The target is transcription elongation factor GreA from an Omnitrophica bacterium.

Target sequence: MERIYLTKEGYEKLFQELEYLKKVKRKELSKRIEEARSLGDISENAEYDSAKEAQLNLEKKIRELETKLSSAVIISPEDVNLEKVSVGTKVLLKDLDTGEEFFYIILSDEEADFERNEIGISSPVACALLGKKKEDVVEIKVPRGILRYKILDISLP

Starting minibinder sequence: GLSEEEREEEDERLIDELVERLKKLKENFENGVISERQYYREFRDIMLEAKEPRLFKRLRNAMYRTGLPDMFDALEKFGDEEEFERLFR

Co-folded model of the target and the binder:
């Protein structure tokens, strides 16, 4: 069983999306299918076929969200170990090729927003940083080449 | 409510916005801050925001003019190329 680590805010957002899909979209599609079925021969009903396909896609999405939420572990600040880079940490970095200092916050792929300097755990950079310690130098192969970062600090966001 | 001139201006602004988002997405992927699967999903979503076939073709052409066509390799890798080809005619 693969666990997904989420902040409380991230968990709540996924939960709200799931509730919307189950309480609003599922009901709308059930009504759409019933109305399409009442209009005629199912074998010639393109609206019925379209509605059934949308229903299958919706139910797949609902199952995916249910699985993610059932596998979720909520990260609180007191549970984060700052000795190593992990989900929920802010990592101060130095680009050894340019000298630029910057940071990333490492979150789940579901939560991360790059506009807020958040990167998901499945990204090449995050994968290379996870488990590393302060002062470690990491070489990271990315599509544009090889990145050389030094971890300057690991802290809470 | 929009006049034809106002609609054309709004469409042009949408295309410019989508191209800028594609450029940022490509940059993020090349820098390794998003996964390949996330790159594909977001690329697909941006292309689908051009809801009408005429806007979709304009976005595609703008991508070729701005050096973005290698992003279509992601569609091939994840199997949705045929869906987008139907939108091209």
């Amino acid at each position: 069983m693969e666990r997904i680590y989420l902040t409380k805010e991230g968990y709540e957002k996924l939960f709200q999306e799931l509730e919307y899909l189950k309480k609003v979209k599922r009901k709308e599609l059930s009504k759409r299918i019933e109305e399409a079925r009442s209009l005629g021969d199912i074998s010639e009903n393109a609206e019925y076929d379209s509605a059934k396909e949308a229903q299958l896609n919706l139910e797949k999405k609902i199952r995916e969200l249910e699985t993610k939420l059932s596998s979720a572990v909520i990260i609180s600040p007191e549970d984060v170990n700052l000795e190593k880079v992990s989900v929920g940490t802010k990592v101060l970095l130095k680009d050894l090729d340019t000298g630029e200092e910057f940071f990333y916050i490492i979150l789940s792929d579901e939560e991360a927003d790059f506009e807020r300097n958040e990167i998901g755990i499945s990204s090449p950079v995050a994968c290379a940083l996870l488990g590393k310690k302060k002062e470690d130098v990491v070489e990271i192969k990315v599509p544009r080449g090889i990145l050389r970062y030094k971890i300057l600090d690991i802290s809470l966001p | 409510g929009l006049s034809e001139e106002e609609r054309e201006e709004e469409d042009e602004r949408l295309i410019d916005e989508l191209v800028e988002r594609l450029k940022k997405l490509k940059e993020n992927f090349e820098n390794g801050v998003i996964s390949e699967r996330q790159y594909y999903r977001e690329f697909r979503d941006i292309m689908l925001e051009a809801k009408e076939p005429r806007l979709f073709k304009r976005l595609r052409n703008a991508m070729y003019r701005t050096g973005l066509p290698d992003m279509f390799d992601a569609l091939e890798k994840f199997g949705d190329e045929e869906e987008f080809e139907r939108l091209f005619r």

All structures here are computed, and every effect on binding is an estimate that no experiment has tested.

Round 1 mutates the starting binder at three positions: Lys51 to Met, Pro69 to Asp and Leu87 to Trp. Against the target, these make for a better predicted binder. None of the old residues has a steady contact, and of the new ones only Met51, in a loop, reaches the target, grazing its Ser50. So light a touch does not explain the gain. This design becomes the reference, on which further mutations are made.

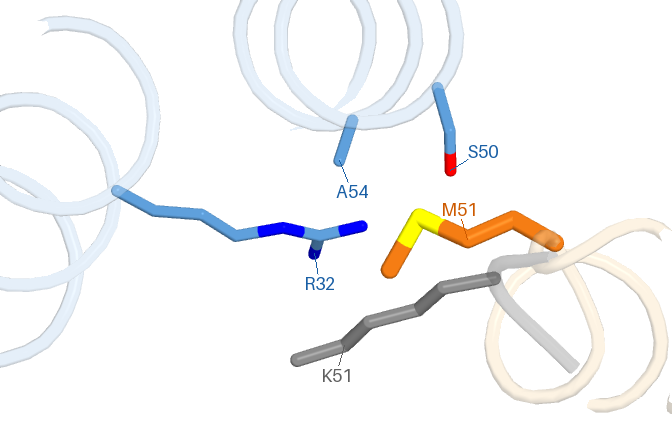
Binder Lys51 to Met near target Arg32, Ser50 and Ala54, with the old side chain in gray overlaid on the new pose, the new one in orange and target residues in blue. Only one of the repeated predictions is pictured each time, with dashes for its possible hydrogen bonds; the text follows the consensus of the predictions, so the two can differ.

Round 2 brings Glu12 to Arg, Gln38 to Met, Leu48 to Tyr and Glu52 to Ser. The variant behaves as an improved binder in the model. In binder helix 2, Leu48 rests only on target Asn57, whereas the larger Tyr48 also covers target Glu53. Met38 lies against target Asp109, which the glutamine only brushes. Binder Asp45 now meets target Lys61, and Met51 settles on target Ser50 and forms a backbone hydrogen bond with target Arg32. Contacts at positions 12 and 52 are unchanged, so broader packing along helix 2 is the likely benefit. All four mutations enter the reference.

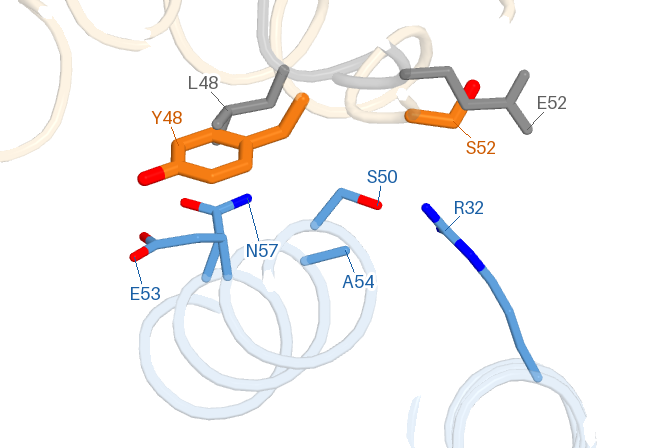
Binder Leu48 to Tyr and Glu52 to Ser, with target Arg32, Ser50, Glu53, Ala54 and Asn57.

Round 3 tries Arg41 to Glu, Ala74 to Leu and Glu83 to Arg. Carrying these, the binder is expected to attach more firmly. Two like-charge pairings disappear: binder Arg41 near target Lys68, and binder Glu83 near target Glu53. Arg83, in helix 5, forms a salt bridge with that glutamate instead, while Glu41 and Leu74 make no lasting contact. Better charge matching plausibly accounts for the gain, and this variant is now the reference.

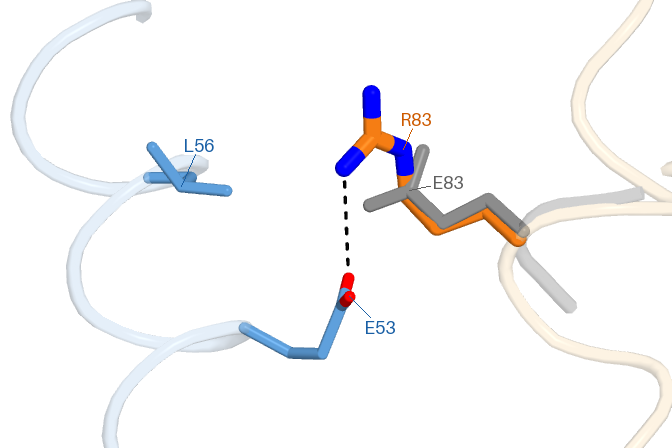
Binder Glu83 to Arg, with target Glu53 and Leu56.

Round 4 enters Glu30 to Lys, Met38 to Phe, Met51 to Ile and Pro53 to Val: a predicted regression from the reference. Lys30 keeps the backbone hydrogen bond to target Arg144 but leaves target Pro143. Phe38 loses target Asp109, and Val53 gives up the proline's seat on target Ala46 and Glu47. Ile51 still packs, against target Ser50 and Glu53, but the scattered losses seem to outweigh the new contacts. The reference stands.

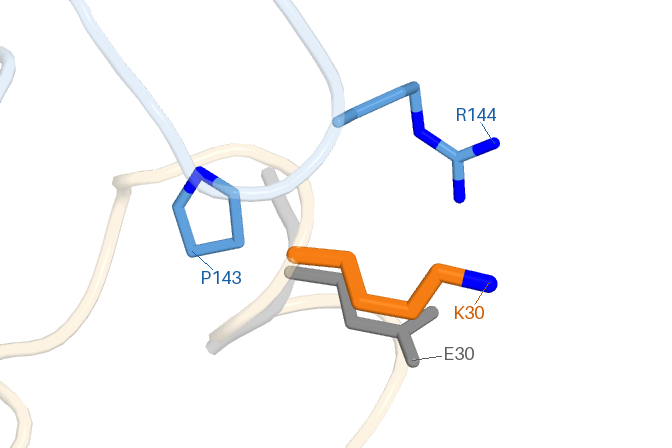
Binder Glu30 to Lys, with target Pro143 and Arg144.

Round 5 combines Gly32 to Ala, Ser35 to Asn, Tyr48 to Phe and Arg83 to Tyr. As I read the prediction, this is a large loss for binding. Ala32 retains the backbone hydrogen bond to target Val125 and adds contact with target Pro124, but binder Glu30 comes away from target Pro143 and Arg144. Extra bulk at loop positions 32 and 35 may shift this closely fitted segment. Phe48 also loses target Ala54, and Tyr83 trades the salt bridge to target Glu53 for a hydrogen bond and packing, so no single cause is isolated. Nothing is kept.

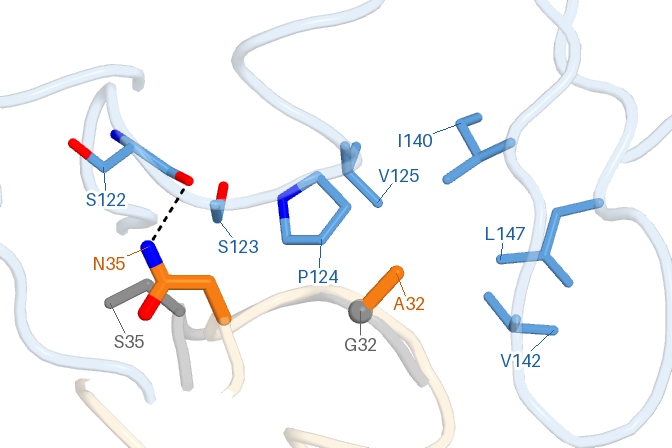
Binder Gly32 to Ala and Ser35 to Asn, with target Ser122, Ser123, Pro124 and Val125.

Round 6 tests Glu10 to Arg, Val33 to Leu and Ala62 to Glu. I flag these as a possible no-op for predicted affinity. Like the valine, Leu33 sits on the hydrophobic patch of target Tyr104, Phe114 and Ile119, and it also reaches target Val125 without evident benefit. Positions 10 and 62 stay off the interface. The reference is unchanged.

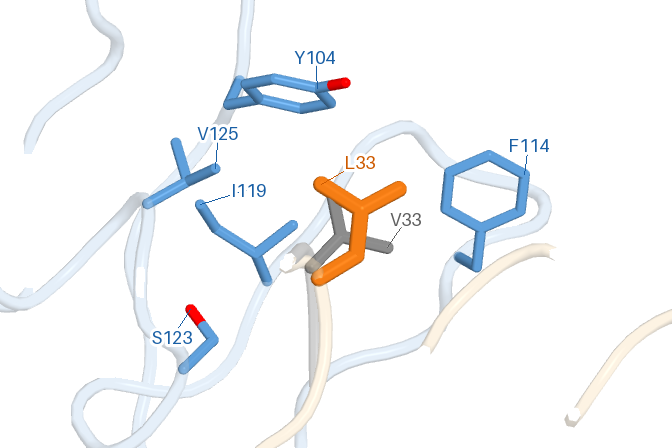
Binder Val33 to Leu, with target Tyr104, Phe114, Ile119 and Val125.

Round 7 makes Ile34 to Thr, Arg44 to Met, Ser52 to Ala and Arg83 to Trp. Against the target, the modeled result is an essentially unchanged binder. Positions 34 and 52 only skim the surface, before and after. Met44 removes a positive charge near target Lys60, while Trp83 replaces the salt bridge to target Glu53 with a hydrogen bond. These effects may cancel, or each may be small. None of the mutations carries forward.

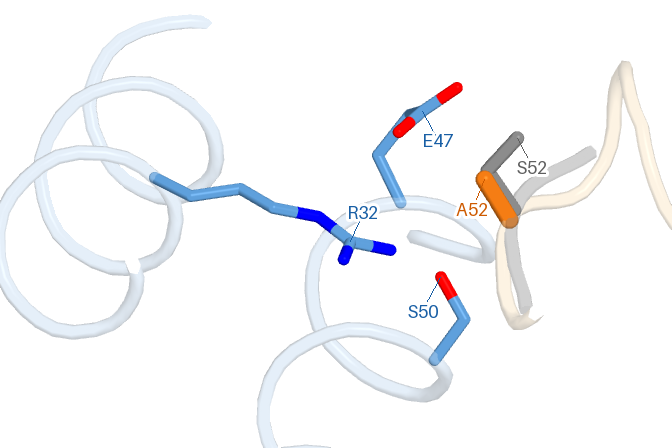
Binder Ser52 to Ala, with target Arg32, Glu47 and Ser50.

Round 8 introduces Val33 to Ile, Tyr48 to His and Met51 to Phe. The variant behaves as a compromised binder in the model. Ile33 keeps the valine's partners, and Phe51 keeps the backbone bond to target Arg32 while its packing moves from target Ser50 to Glu53. The smaller His48 holds target Asn57 but loses Glu53 and Ala54. That shrunken footprint is a likely cause, though Phe51 may contribute. The reference stays.

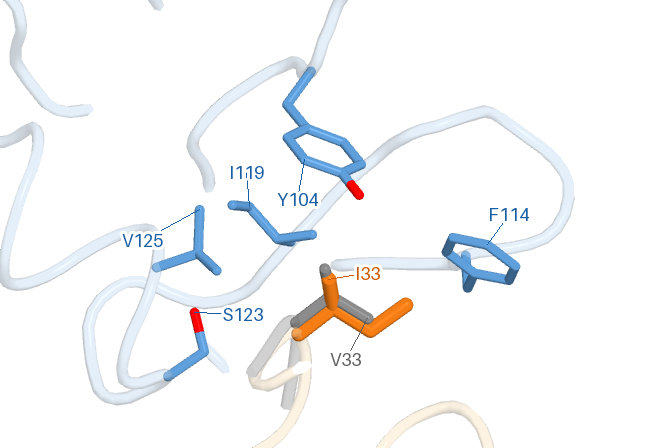
Binder Val33 to Ile, with target Tyr104, Phe114, Ile119 and Val125.

Round 9 applies Val33 to Leu, Ile34 to Leu, Asp45 to Pro and Tyr48 to Asp. With these, the binder is predicted to attach less firmly. Both leucines lie against target Phe114, but Pro45 loses the salt bridge to target Lys61, Asp48 keeps none of the tyrosine's contacts, and binder Met51 lets go of target Arg32 and Ser50. Proline tends to disrupt helices, and an aspartate may be repelled by target Glu53, so the damage probably lies in helix 2. The variant is dropped.

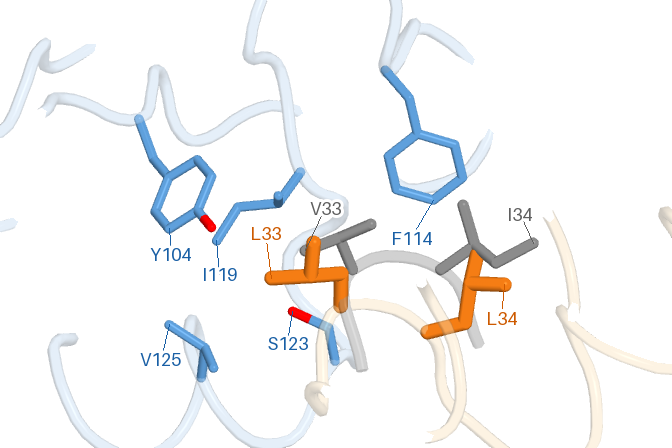
Binder Val33 to Leu and Ile34 to Leu, with target Tyr104, Phe114, Ile119, Ser123 and Val125.

Round 10 enters Val33 to Leu, Phe72 to Leu and Glu81 to Tyr: no appreciable computed change from the reference. Here Leu33 gains target Val125 and loses Phe114, keeping Tyr104 and Ile119. Positions 72 and 81 have no stable contact either way. The patch again appears to accept leucine about as well as valine. The reference is retained.

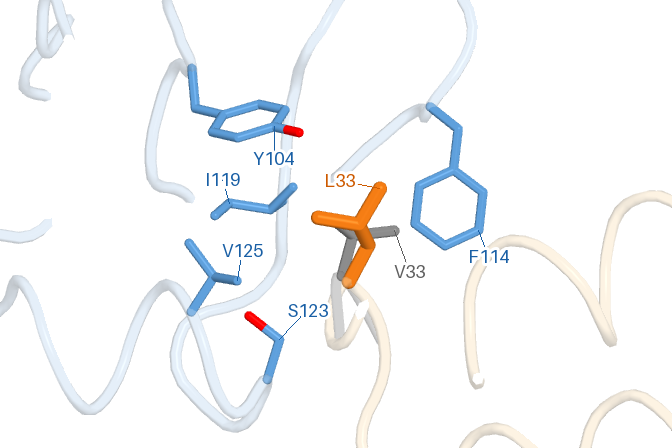
Binder Val33 to Leu, beside target Tyr104, Phe114, Ile119, Ser123 and Val125.

Round 11 takes Val33 to Ala, Arg44 to Tyr and Pro53 to Arg. The way I see it, this is a loss for predicted binding. Ala33 reaches only target Phe114, leaving Tyr104 and Ile119. Arg53 loses the proline's contacts with target Ala46 and Glu47, and Tyr44 merely grazes target Asn57. New salt bridges, from binder Lys24 to target Glu115 and binder Arg54 to target Glu47, apparently cannot replace the lost packing. The mutations are set aside.

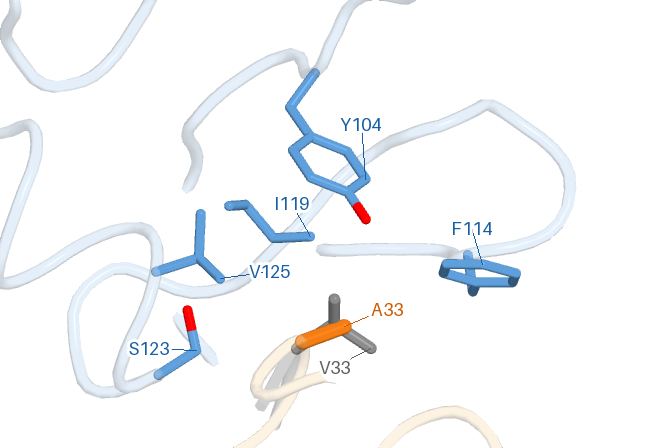
Binder Val33 to Ala, with target Tyr104, Phe114 and Ile119.

Round 12 tests Phe29 to Ala, Ile34 to Phe and Ser35 to Thr. The flag here is a large predicted loss of affinity. Phe29 rests against target Pro143, a favorable pairing of rings, whereas Ala29 hardly reaches it, and binder Glu30 loses that proline too. Phe34 gains target Phe114, and Thr35 stays on target Ser122. Removing the ring at 29 is the simplest explanation, although a bulkier loop could share the blame. The reference holds.

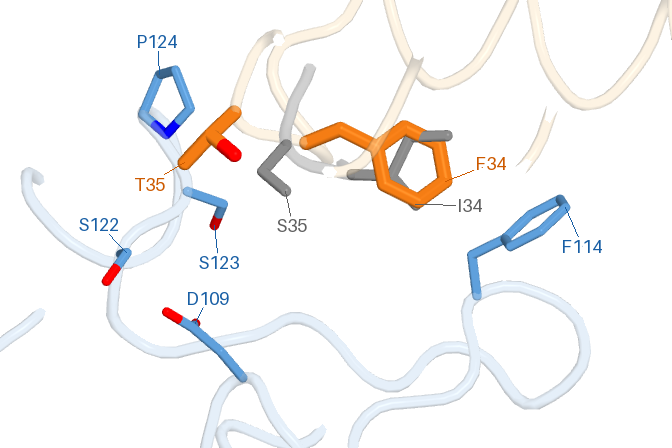
Binder Ser35 to Thr and Ile34 to Phe, with target Asp109, Phe114, Ser122, Ser123 and Pro124.

Round 13 brings Asn31 to Gln, Ile34 to Val, Met38 to Gln and Met51 to Lys. Against the target, these make for a worse predicted binder. Gln31 exchanges the asparagine's hydrogen bond to target Arg144 for glancing contacts. Lys51 bridges to target Glu28, but sits near the like charge of target Lys25 and no longer rests on target Ser50. Gln38 swaps packing against target Asp109 for a hydrogen bond to its backbone, and Val34 changes little. The new polar contacts seem not to repay those lost, and none of this is kept.

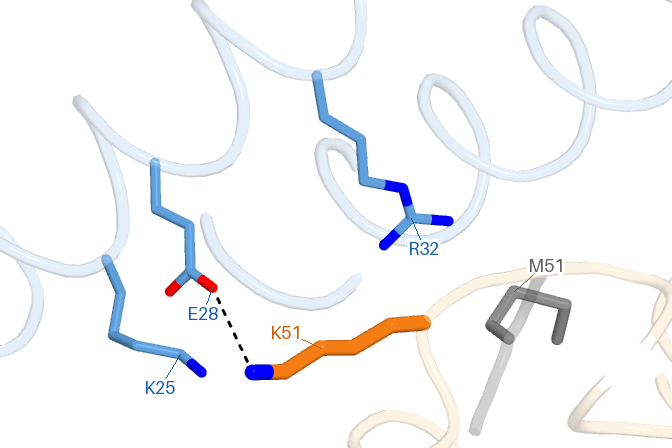
Binder Met51 to Lys, the old binder overlaid on the new pose, with target Lys25, Glu28 and Arg32.

Round 14 tries Tyr48 to Gln, Pro53 to Ala and Trp87 to Leu. In the model, the variant behaves as a weakened binder. Gln48 only brushes target Asn57, Ala53 leaves target Ala46 and Glu47, and Leu87 loses the contact that Trp87 makes with target Asp49 and Ser50 in the reference. Each mutation takes a ring away from the same helical stretch of the target, which probably explains the loss. The reference remains.

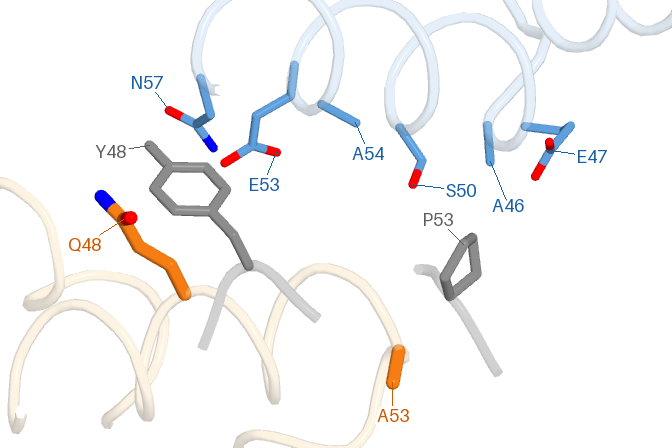
Binder Tyr48 to Gln and Pro53 to Ala, with target Ala46, Glu47, Glu53, Ala54 and Asn57.

Round 15 combines Gly32 to Phe, Ser35 to Asp, Pro53 to Ser and Arg83 to Tyr. Carrying these, the binder is expected to attach far less firmly. No reliable bound arrangement emerges, so there are no new contacts to interpret. Gly32 lies close enough to bond backbone to backbone with target Val125, and a phenyl ring may simply not fit there. The variant is discarded.

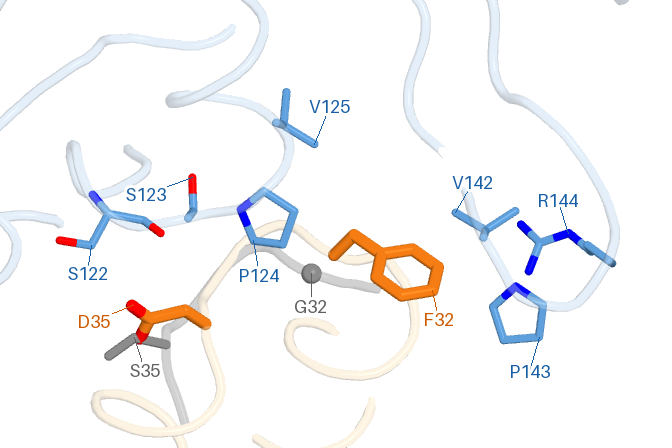
Binder Gly32 to Phe and Ser35 to Asp, with target Ser122, Pro124, Val125, Pro143 and Arg144.

The best design overall is the round 3 reference, which holds every mutation from rounds 1 to 3. It is predicted to bind far better than the start, with a confidently modeled interface.

Final sequence: GLSEEEREEEDRRLIDELVERLKKLKENFENGVISERMYYEEFRDIMYEAMSPRLFKRLRNAMYRTGLDDMFDLLEKFGDEERFERWFR

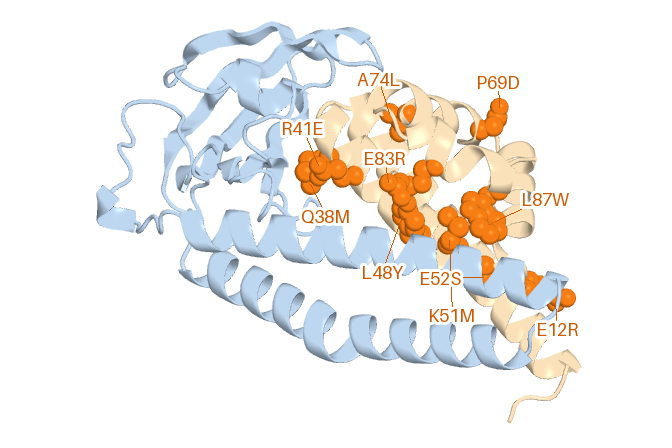
The final complex, with the target in pale blue, the binder in pale orange and side chains that differ from the start as orange spheres.

The predictions favor a binder that holds two regions of this target, though each residue's role is inferred from grouped mutations. In the first, binder residues 28 to 35 fit closely: aromatic Phe29 on target Pro143, Asn31 hydrogen-bonded to target Arg144, and the backbones of Glu30 and Gly32 paired with target Arg144 and Val125. Position 33 suits a medium aliphatic side chain, valine or leucine, over target Tyr104, Phe114 and Ile119. The largest predicted losses all replace binder Ser35 together with Gly32 or Phe29, so these three are best left alone.

The second region, the target's helical surface, favors broad packing from binder Tyr48, Met51, Pro53 and Trp87. It also favors complementary charges: binder Asp45 to target Lys61, Arg83 to target Glu53 and Arg86 to target Asp49, although the bridge at 83 appears replaceable. Binder Met38 adds packing against target Asp109. The predictions argue against crowding position 32, shrinking 29, 33 or 48, replacing Pro53, putting proline into helix 2, and giving up close packing for extra salt bridges.